Biochemist: The target is a SnoaL-like domain-containing protein, with this sequence: MPDRDIVEAFAKRLENGDFVGAIEQFYMPDAATYENNAAPTVGRDKLADKERGVLAAFKQVTAVRLGSSLIDGDIVASRWKFSFTNAEGVTRTLEEVAWQTWRGNEIIEERFFYDPKQLGR

The starting binder is a nanobody, numbered sequentially along its chain: EVQLLESGGGEVQPGGSLRLSCAASGFTLVMSRLHWYRQAPGKQREWVSTINMLGNTEYAESVKGRFTISRDNAKNTLYLQMSSLRAEDTAVYYCARNDEEDDDDLVWGQGTLVTVKP

Folding the sequences together gives this model.
């Protein structure tokens, strides 16, 4: 069961824009992440590389947690709003739920749930 | 205005490989879902693969394990790496993106021909 202080530290890391640092500090080496029902990204290093690619593609990426994280045993659920701004200043937002399984104070599995239409038409 | 221009098509032997490129002229490419479609002679255009702005990929069952979609955001270019090519892969290959104004429309490139010879 993760400590709430650690879950809050994770959330603060994201809200400060350190997405790669959050992956490297709070995810287990073999963690798996899912976007809706897509095949997972398996491995912390692969997830960090994927995130570096996203960050390189945009002028700015920001995250805001919408309300408090819900913790029930090893499960943490949080609502997030991400904003992706391109070089031309156009911003697209994504609201999603992050459903995480923790082992102690580290994430072993995460699934994001969202309406894919938010990612562009 | 975004324009899409495919290249890299040609003739190849069965079992061979090709890499298709799709050059885009606008930065909004990174915001779009990007697709490869193909159209064999006398057939309907069919979906091949998709990549979204987060880098998540999907593939038609007929090409899984043989084709890889990718993008290079610095070059504003979409790629399709094709390997283990078969005669049934012969088609004109099109890149496409979702239209930003109309939710169900695609904006198409001109296409590039891939011919797999005996």
């Amino acid at each position: 069961m993760p400590d709430r202080d650690i879950v809050e530290a994770f959330a603060k890391r994201l809200e400060n824009g350190d997405f790669v640092g959050a992956i490297e500090q709070f995810y287990m080496p073999d963690a798996a992440t899912y976007e809706n029902n897509a095949a997972p990204t398996v491995g912390r290093d692969k997830l960090a590389d994927k995130e570096r690619g996203v960050l390189a593609a945009f002028k700015q990426v920001t995250a805001v947690r919408l309300g408090s994280s819900l913790i029930d045993g090893d499960i943490v659920a949080s609502r997030w709003k991400f904003s992706f701004t391109n070089a031309e200043g156009v911003t697209r937002t994504l609201e999603e739920v992050a459903w995480q399984t923790w082992r102690g104070n580290e994430i072993i599995e995460e699934r994001f749930f969202y309406d894919p239409k938010q990612l562009g038409r | 205005e975004v324009q899409l221009l495919e290249s890299g098509g040609g003739e190849v032997q069965p079992g061979g490989s090709l890499r298709l490129s799709c050059a885009a002229s606008g930065f909004t490419l990174v915001m779009s879902r990007l697709h490869w479609y193909r159209q064999a002679p006398g057939k309907q255009r069919e979906w091949v693969s998709t990549i979204n702005m987060l880098g998540n990929t999907e593939y038609a069952e007929s090409v899984k394990g043989r084709f890889t979609i990718s993008r290079d955001n610095a070059k504003n270019t979409l790629y399709l790496q094709m390997s283990s090519l078969r005669a049934e892969d012969t088609a004109v290959y099109y890149c496409a993106r979702n239209d930003e104004e109309d939710d169900d429309d695609l904006v198409w490139g001109q296409g590039t021909l891939v011919t797999v010879k005996p």

Where do they meet?

Structural biologist: The binder's CDR1 and CDR2 loops, notably Met31, Met53 and Leu54, cover a largely hydrophobic patch formed by target Val54, Phe58, Phe84, Arg92 and Leu119. At its edges, binder Asn56 meets target Glu35 and Lys50, and CDR3 reaches target Arg121. Every structure and outcome here is computed rather than measured.

Biochemist: Say what R33L does to the interaction in the first round.

Structural biologist: It is predicted to tighten it, and becomes the reference, the best design so far, on which we build. Both side chains only graze target Gly120, so the contacts don't explain the gain. Removing a positive charge near target Arg121 may help.

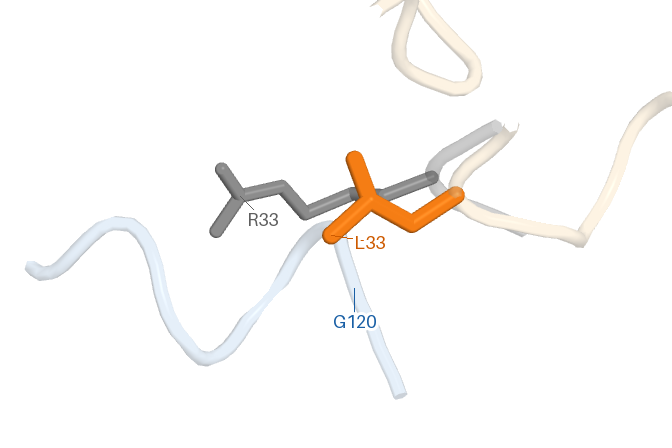
R33L near target Gly120, with the old side chain gray, the new one orange and target residues blue. Here and below, any dashes link polar atoms that lie close in one sampled model; the discussion ignores those that don't recur across predictions.

Biochemist: What is the expected affinity change for M53A+N56H?

Structural biologist: A large decrease. The variant cannot be placed reliably, so its contacts are unknown. Alanine probably cannot fill the space Met53 occupies among target Phe58, Phe84, Arg92 and Leu119, though replacing Asn56 may also cost something.

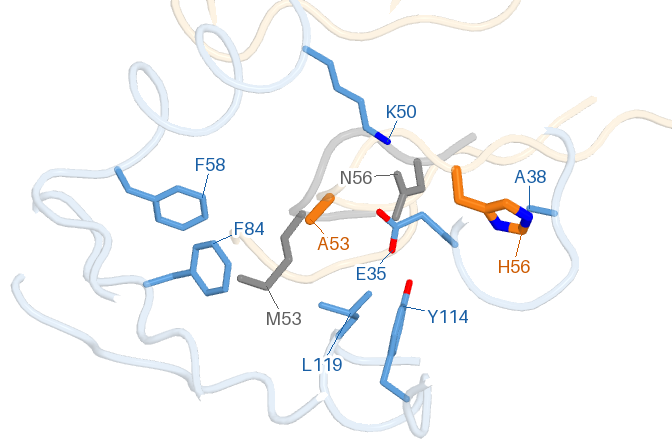
M53A+N56H with target Glu35, Lys50, Phe58 and Phe84.

Biochemist: Is M31F+G55L+D105E predicted to bind more strongly?

Structural biologist: Yes, it appears to, and all three edits join the reference. Binder Phe31 keeps methionine's contacts and adds target Phe84, Val90 and Thr91. Leu55 lies against the target helix at Lys50, Gly53 and Val54, where glycine made no lasting contact. Position 105 stays out of contact, so the added hydrophobic packing is the likelier cause.

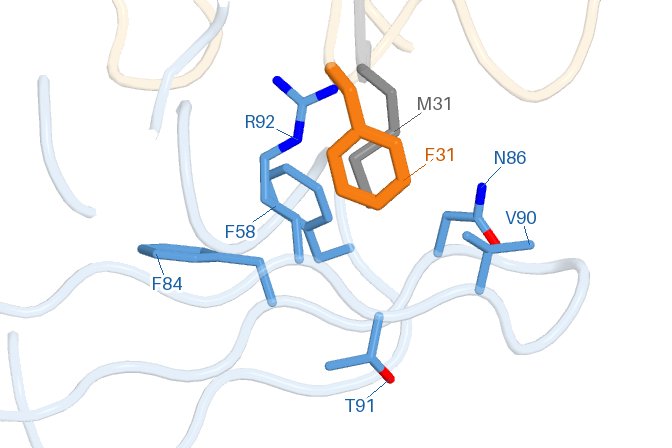
M31F among target Phe58, Phe84, Val90 and Arg92.

Biochemist: Is binding preserved, improved or reduced following F27N+N56R?

Structural biologist: Reduced, in the prediction. Binder Arg56 gains a salt bridge to target Glu35 and a hydrogen bond to Tyr114, but loses the bond to Lys50. Position 27 loses its backbone hydrogen bond to target Asn86 and most contact with Glu88. The gains apparently don't cover the losses.

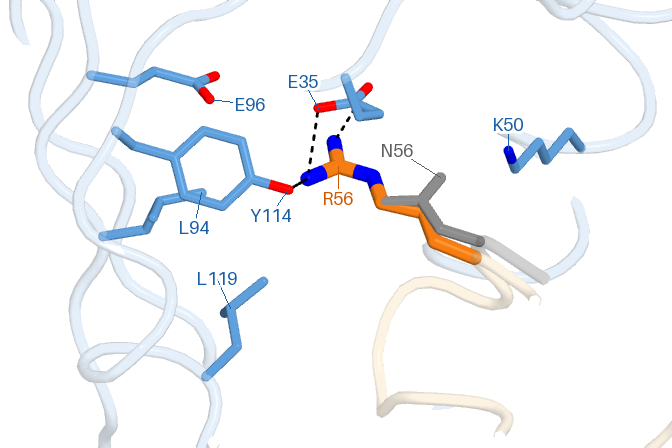
N56R beside target Glu35, Lys50 and Tyr114.

Biochemist: What is the expected outcome of L33Y+L54F+L55G?

Structural biologist: Probably much weaker binding, with no trustworthy model of the complex. Glycine removes the side chain lying on the target helix, and a ring at binder position 54 might crowd target Phe84 and Leu119.

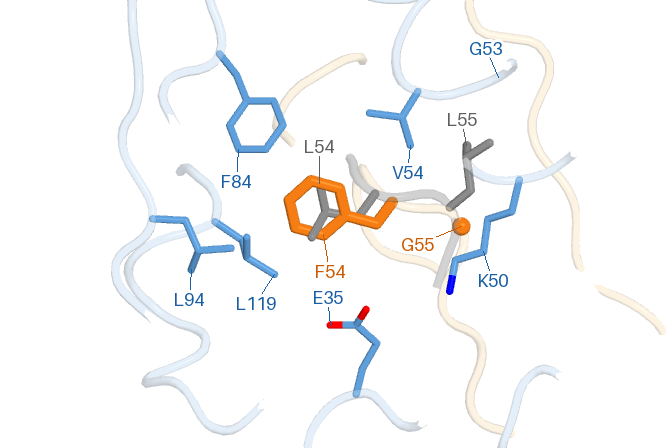
L54F+L55G near target Val54, Phe84 and Leu119.

Biochemist: What does F27L+M53E+L55V do to the interaction?

Structural biologist: It is predicted to loosen it greatly, again with no dependable placement. I suspect the cost of burying the binder's charged Glu53 against target Phe58 and Phe84, but the edits aren't separated.

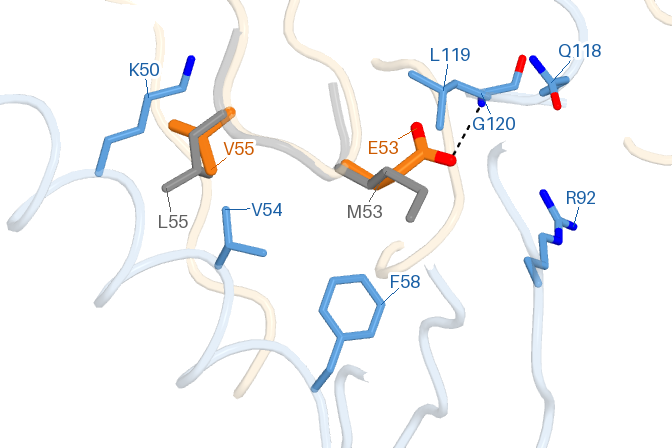
M53E+L55V with target Val54, Phe58, Arg92 and Leu119.

Biochemist: What affinity change is expected for L55G+E101D?

Structural biologist: A decrease. Binder position 55 lets go of the helix, while Met53 loses target Arg92 and framework Asn73 loses target Ala57. Neither acid at binder position 101 holds a contact, which points to Leu55 as the useful residue.

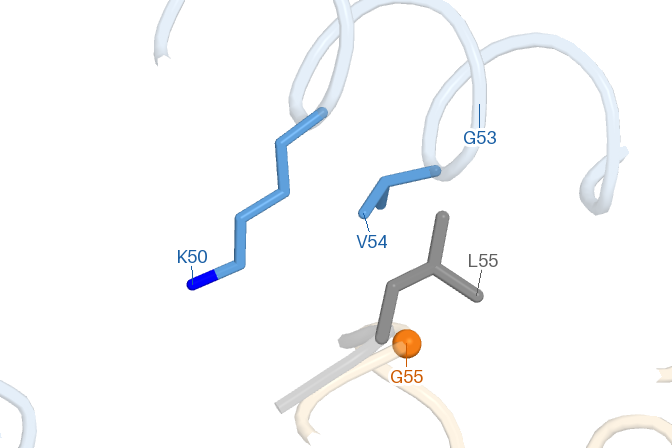
L55G opposite target Lys50, Gly53 and Val54.

Biochemist: Is M53T+N98E predicted to bind more strongly?

Structural biologist: No, it appears to bind far more weakly. Binder Thr53 keeps target Phe58 and hydrogen-bonds to the Leu119 backbone, but no longer reaches Phe84 or Arg92. Binder Glu98 rests against target Arg121. A short polar side chain at 53 probably leaves the patch underfilled.

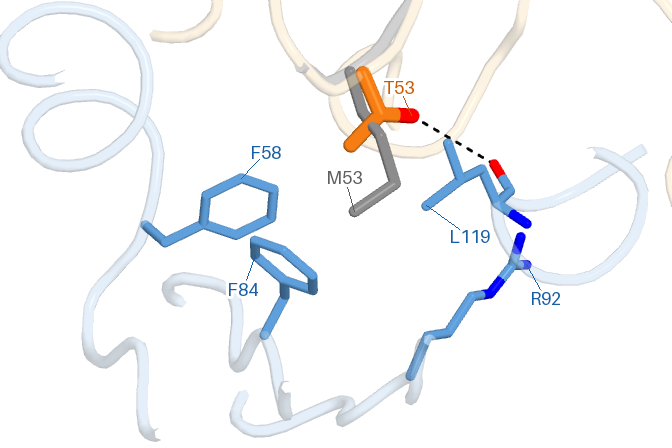
M53T among target Phe58, Phe84, Arg92 and Leu119.

Biochemist: Does L33I+N98W preserve, improve or reduce binding?

Structural biologist: It improves predicted binding, and both edits enter the reference. Binder Ile33 keeps target Arg121 while giving up Gly120. Trp98 lies against that same arginine, which asparagine only brushed. A broad indole ring suits arginine's flat charged group, though either edit could be responsible.

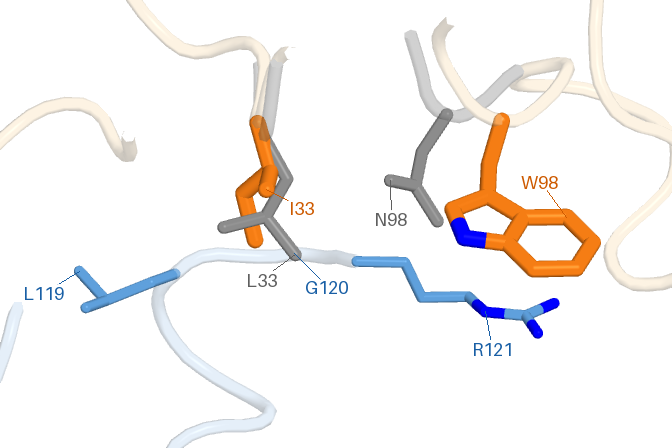
L33I+N98W beside target Leu119, Gly120 and Arg121.

Biochemist: What outcome is expected from F31Y+M53I+L55M?

Structural biologist: Probably greatly diminished binding. Binder Tyr31 hydrogen-bonds to the backbones of target Ala57 and Ala87 but leaves Phe84, Val90 and Arg92. Ile53 also loses target Phe84 and Arg92, while Met55 keeps the helix contacts. The new polar bonds seem a poor trade for central packing.

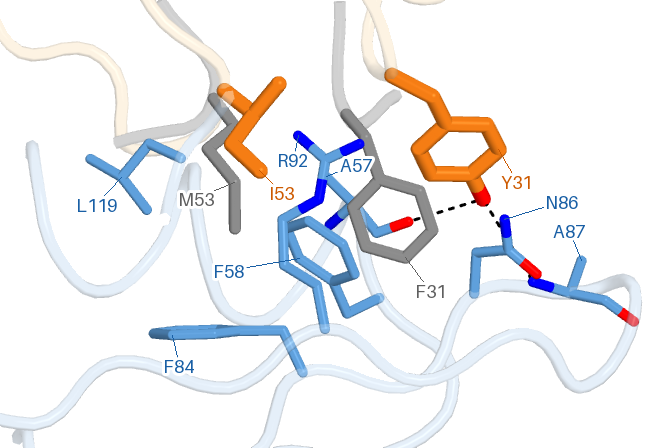
F31Y+M53I with target Ala57, Phe58, Phe84, Ala87 and Arg92.

Biochemist: Say what I33Y+N56Y+W98D does to the interaction.

Structural biologist: It loosens the modelled interaction sharply. Binder Tyr33 adds target Leu119, and Asp98 forms a salt bridge with target Arg121. However, the tryptophan packing is gone, and Tyr56 lacks the hydrogen bond to target Lys50. Either loss could matter.

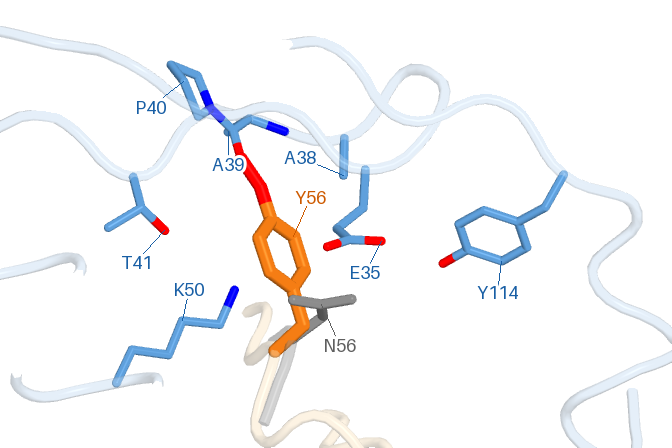
N56Y near target Glu35, Ala38 and Lys50.

Biochemist: What is the expected affinity change for F27N+F31E?

Structural biologist: A decrease. Binder Asn27 loses hold of the target. Glu31 makes a salt bridge with target Arg92 and a hydrogen bond to Asn86, but gives up Phe84, Val90 and the backbone bond to Arg92. This spot seems to prefer nonpolar bulk to charge pairing.

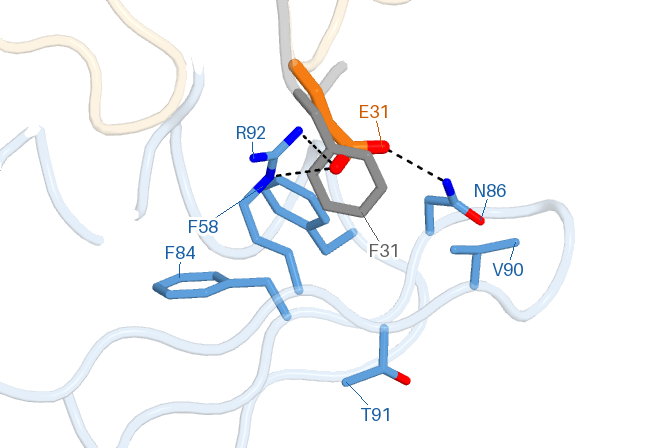
F31E among target Phe58, Asn86 and Arg92.

Biochemist: Is F27K+F31K+M53Y predicted to bind more strongly?

Structural biologist: No, far more weakly, and no convincing bound arrangement emerges. The binder's Lys31 may be repelled by target Arg92, and Tyr53 may fit poorly where flexible methionine sat, but there are no contacts to check that against.

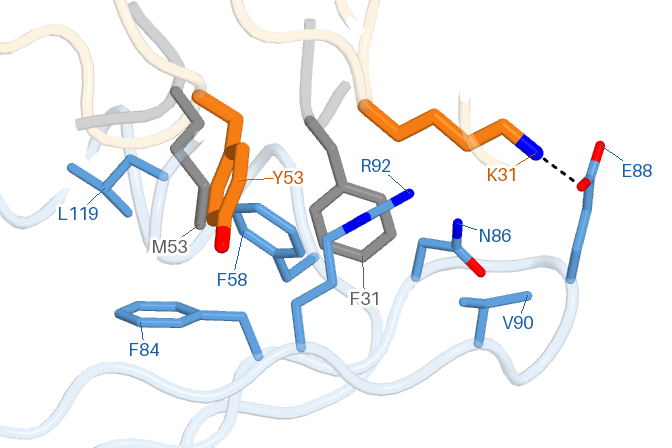
F31K+M53Y with target Phe58, Phe84, Arg92 and Leu119.

Biochemist: Is binding preserved, improved or reduced after I33L+L55A+W98D?

Structural biologist: Greatly reduced, by prediction. Binder Ala55 touches target Lys50 instead of Gly53 and Val54. Leu33 only skims target Arg121, and Asp98 offers it much less surface than tryptophan. Thinner packing in both places is a plausible cause.

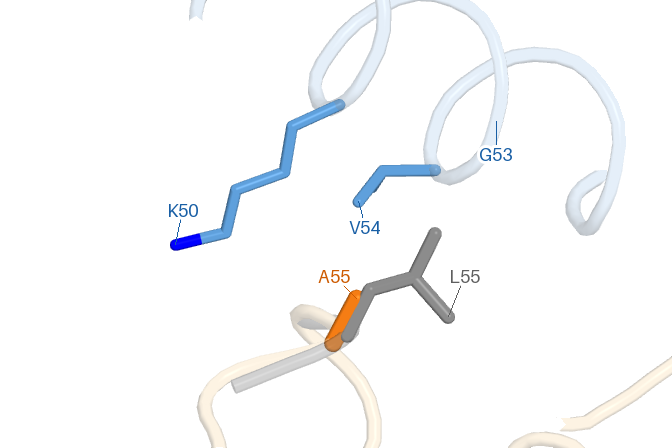
L55A opposite target Lys50, Gly53 and Val54.

Biochemist: What is the expected outcome of F31T alone?

Structural biologist: Probably diminished binding. Threonine keeps only target Phe58, losing Phe84, Asn86, Val90 and Arg92, including the backbone hydrogen bond. This round isolates binder position 31 and suggests that it needs a side chain long enough to span the patch.

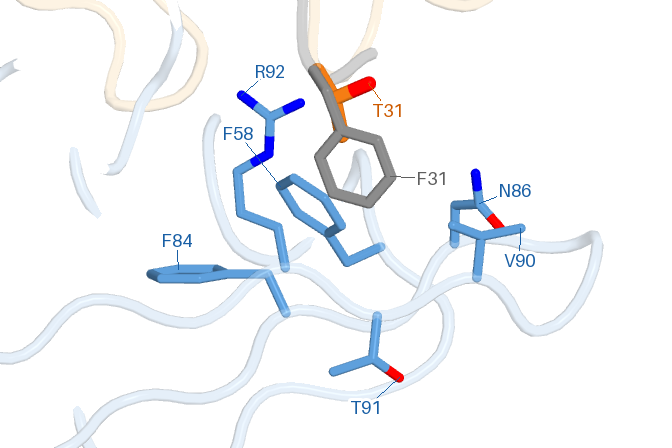
F31T among target Phe58, Phe84, Val90 and Arg92.

Biochemist: What does F27P+F31M+N52D do to the interaction?

Structural biologist: Nothing notable is predicted, so the reference stays. Binder Met31 keeps phenylalanine's contacts except target Phe84. Pro27 loses target Asn86 and Glu88, position 52 still only grazes target Leu119, and binder Asn56 gains a hydrogen bond to target Tyr114. In this combination, Phe27 seems dispensable.

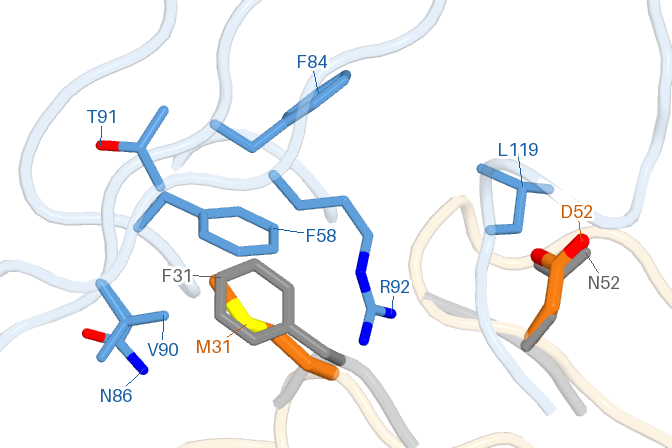
F31M+N52D with target Phe58, Phe84, Arg92 and Leu119.

Biochemist: What affinity change is expected for F31L+N56K?

Structural biologist: A large decrease. Binder Leu31 keeps the backbone bond to target Arg92, but its packing shrinks to Phe58 and Val90. Lys56 bonds to the backbone of target Ala39 and puts a positive charge beside Lys50, asparagine's former partner. Repulsion and lost packing may both contribute.

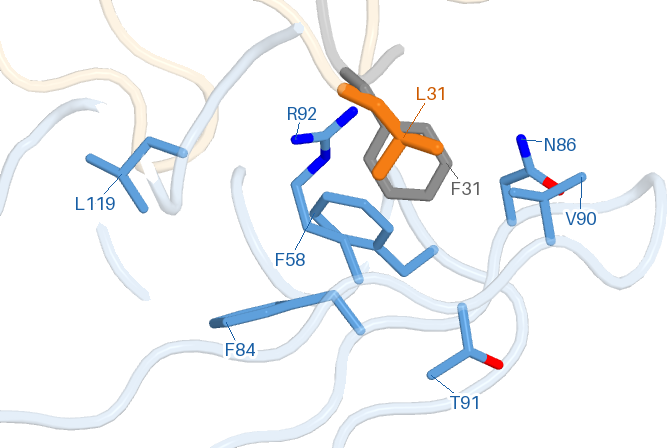
F31L among target Phe58, Phe84, Val90 and Arg92.

Biochemist: Is N56Y+W98D predicted to bind more strongly?

Structural biologist: No, it appears much weaker. Binder Tyr56 stays against target Glu35 without bonding to Lys50, and Asp98 has no stable contact with the target. The pair therefore seems harmful even without I33Y, though I can't divide the cost between them.

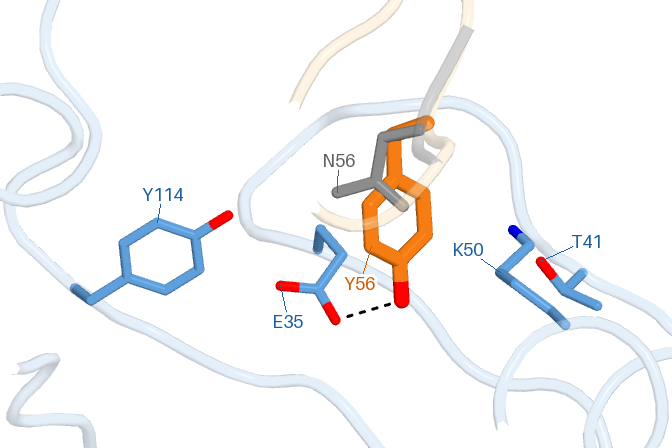
N56Y beside target Glu35, Thr41, Lys50 and Tyr114.

Biochemist: Which design comes out best overall?

Structural biologist: The reference from round nine, which carries M31F+R33I+G55L+N98W+D105E. It is predicted to bind far better than the start, with moderate confidence in the modelled interface. Its sequence is: EVQLLESGGGEVQPGGSLRLSCAASGFTLVFSILHWYRQAPGKQREWVSTINMLLNTEYAESVKGRFTISRDNAKNTLYLQMSSLRAEDTAVYYCARWDEEDDDELVWGQGTLVTVKP

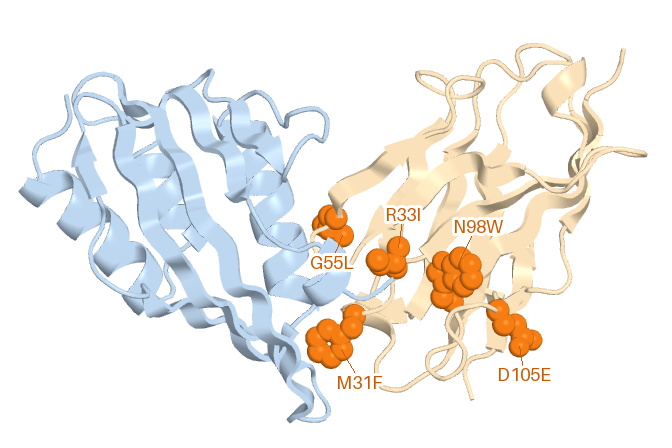
The final complex, with the target pale blue, the binder pale orange and side chains that differ from the start as orange spheres.

Biochemist: So what does this target want from a binder?

Structural biologist: The predictions favor broad nonpolar coverage of target Phe58, Phe84 and Leu119. On the binder, that means phenylalanine or perhaps methionine at 31, with its backbone bonded to target Arg92, plus methionine at 53 and leucine at 54. Around that core, they favor Leu55 against the target helix, a small neutral Asn56 bonding to target Lys50, and Ile33 and Trp98 against target Arg121.

They disfavor short or charged side chains at 31, shrinking 55, bulky or positive residues at 56, and acids at 98. Every variant replacing Met53 fares far worse. Most of these lessons come from combined edits, so they are inferences, but no variant here that trades existing contacts for a salt bridge comes out ahead.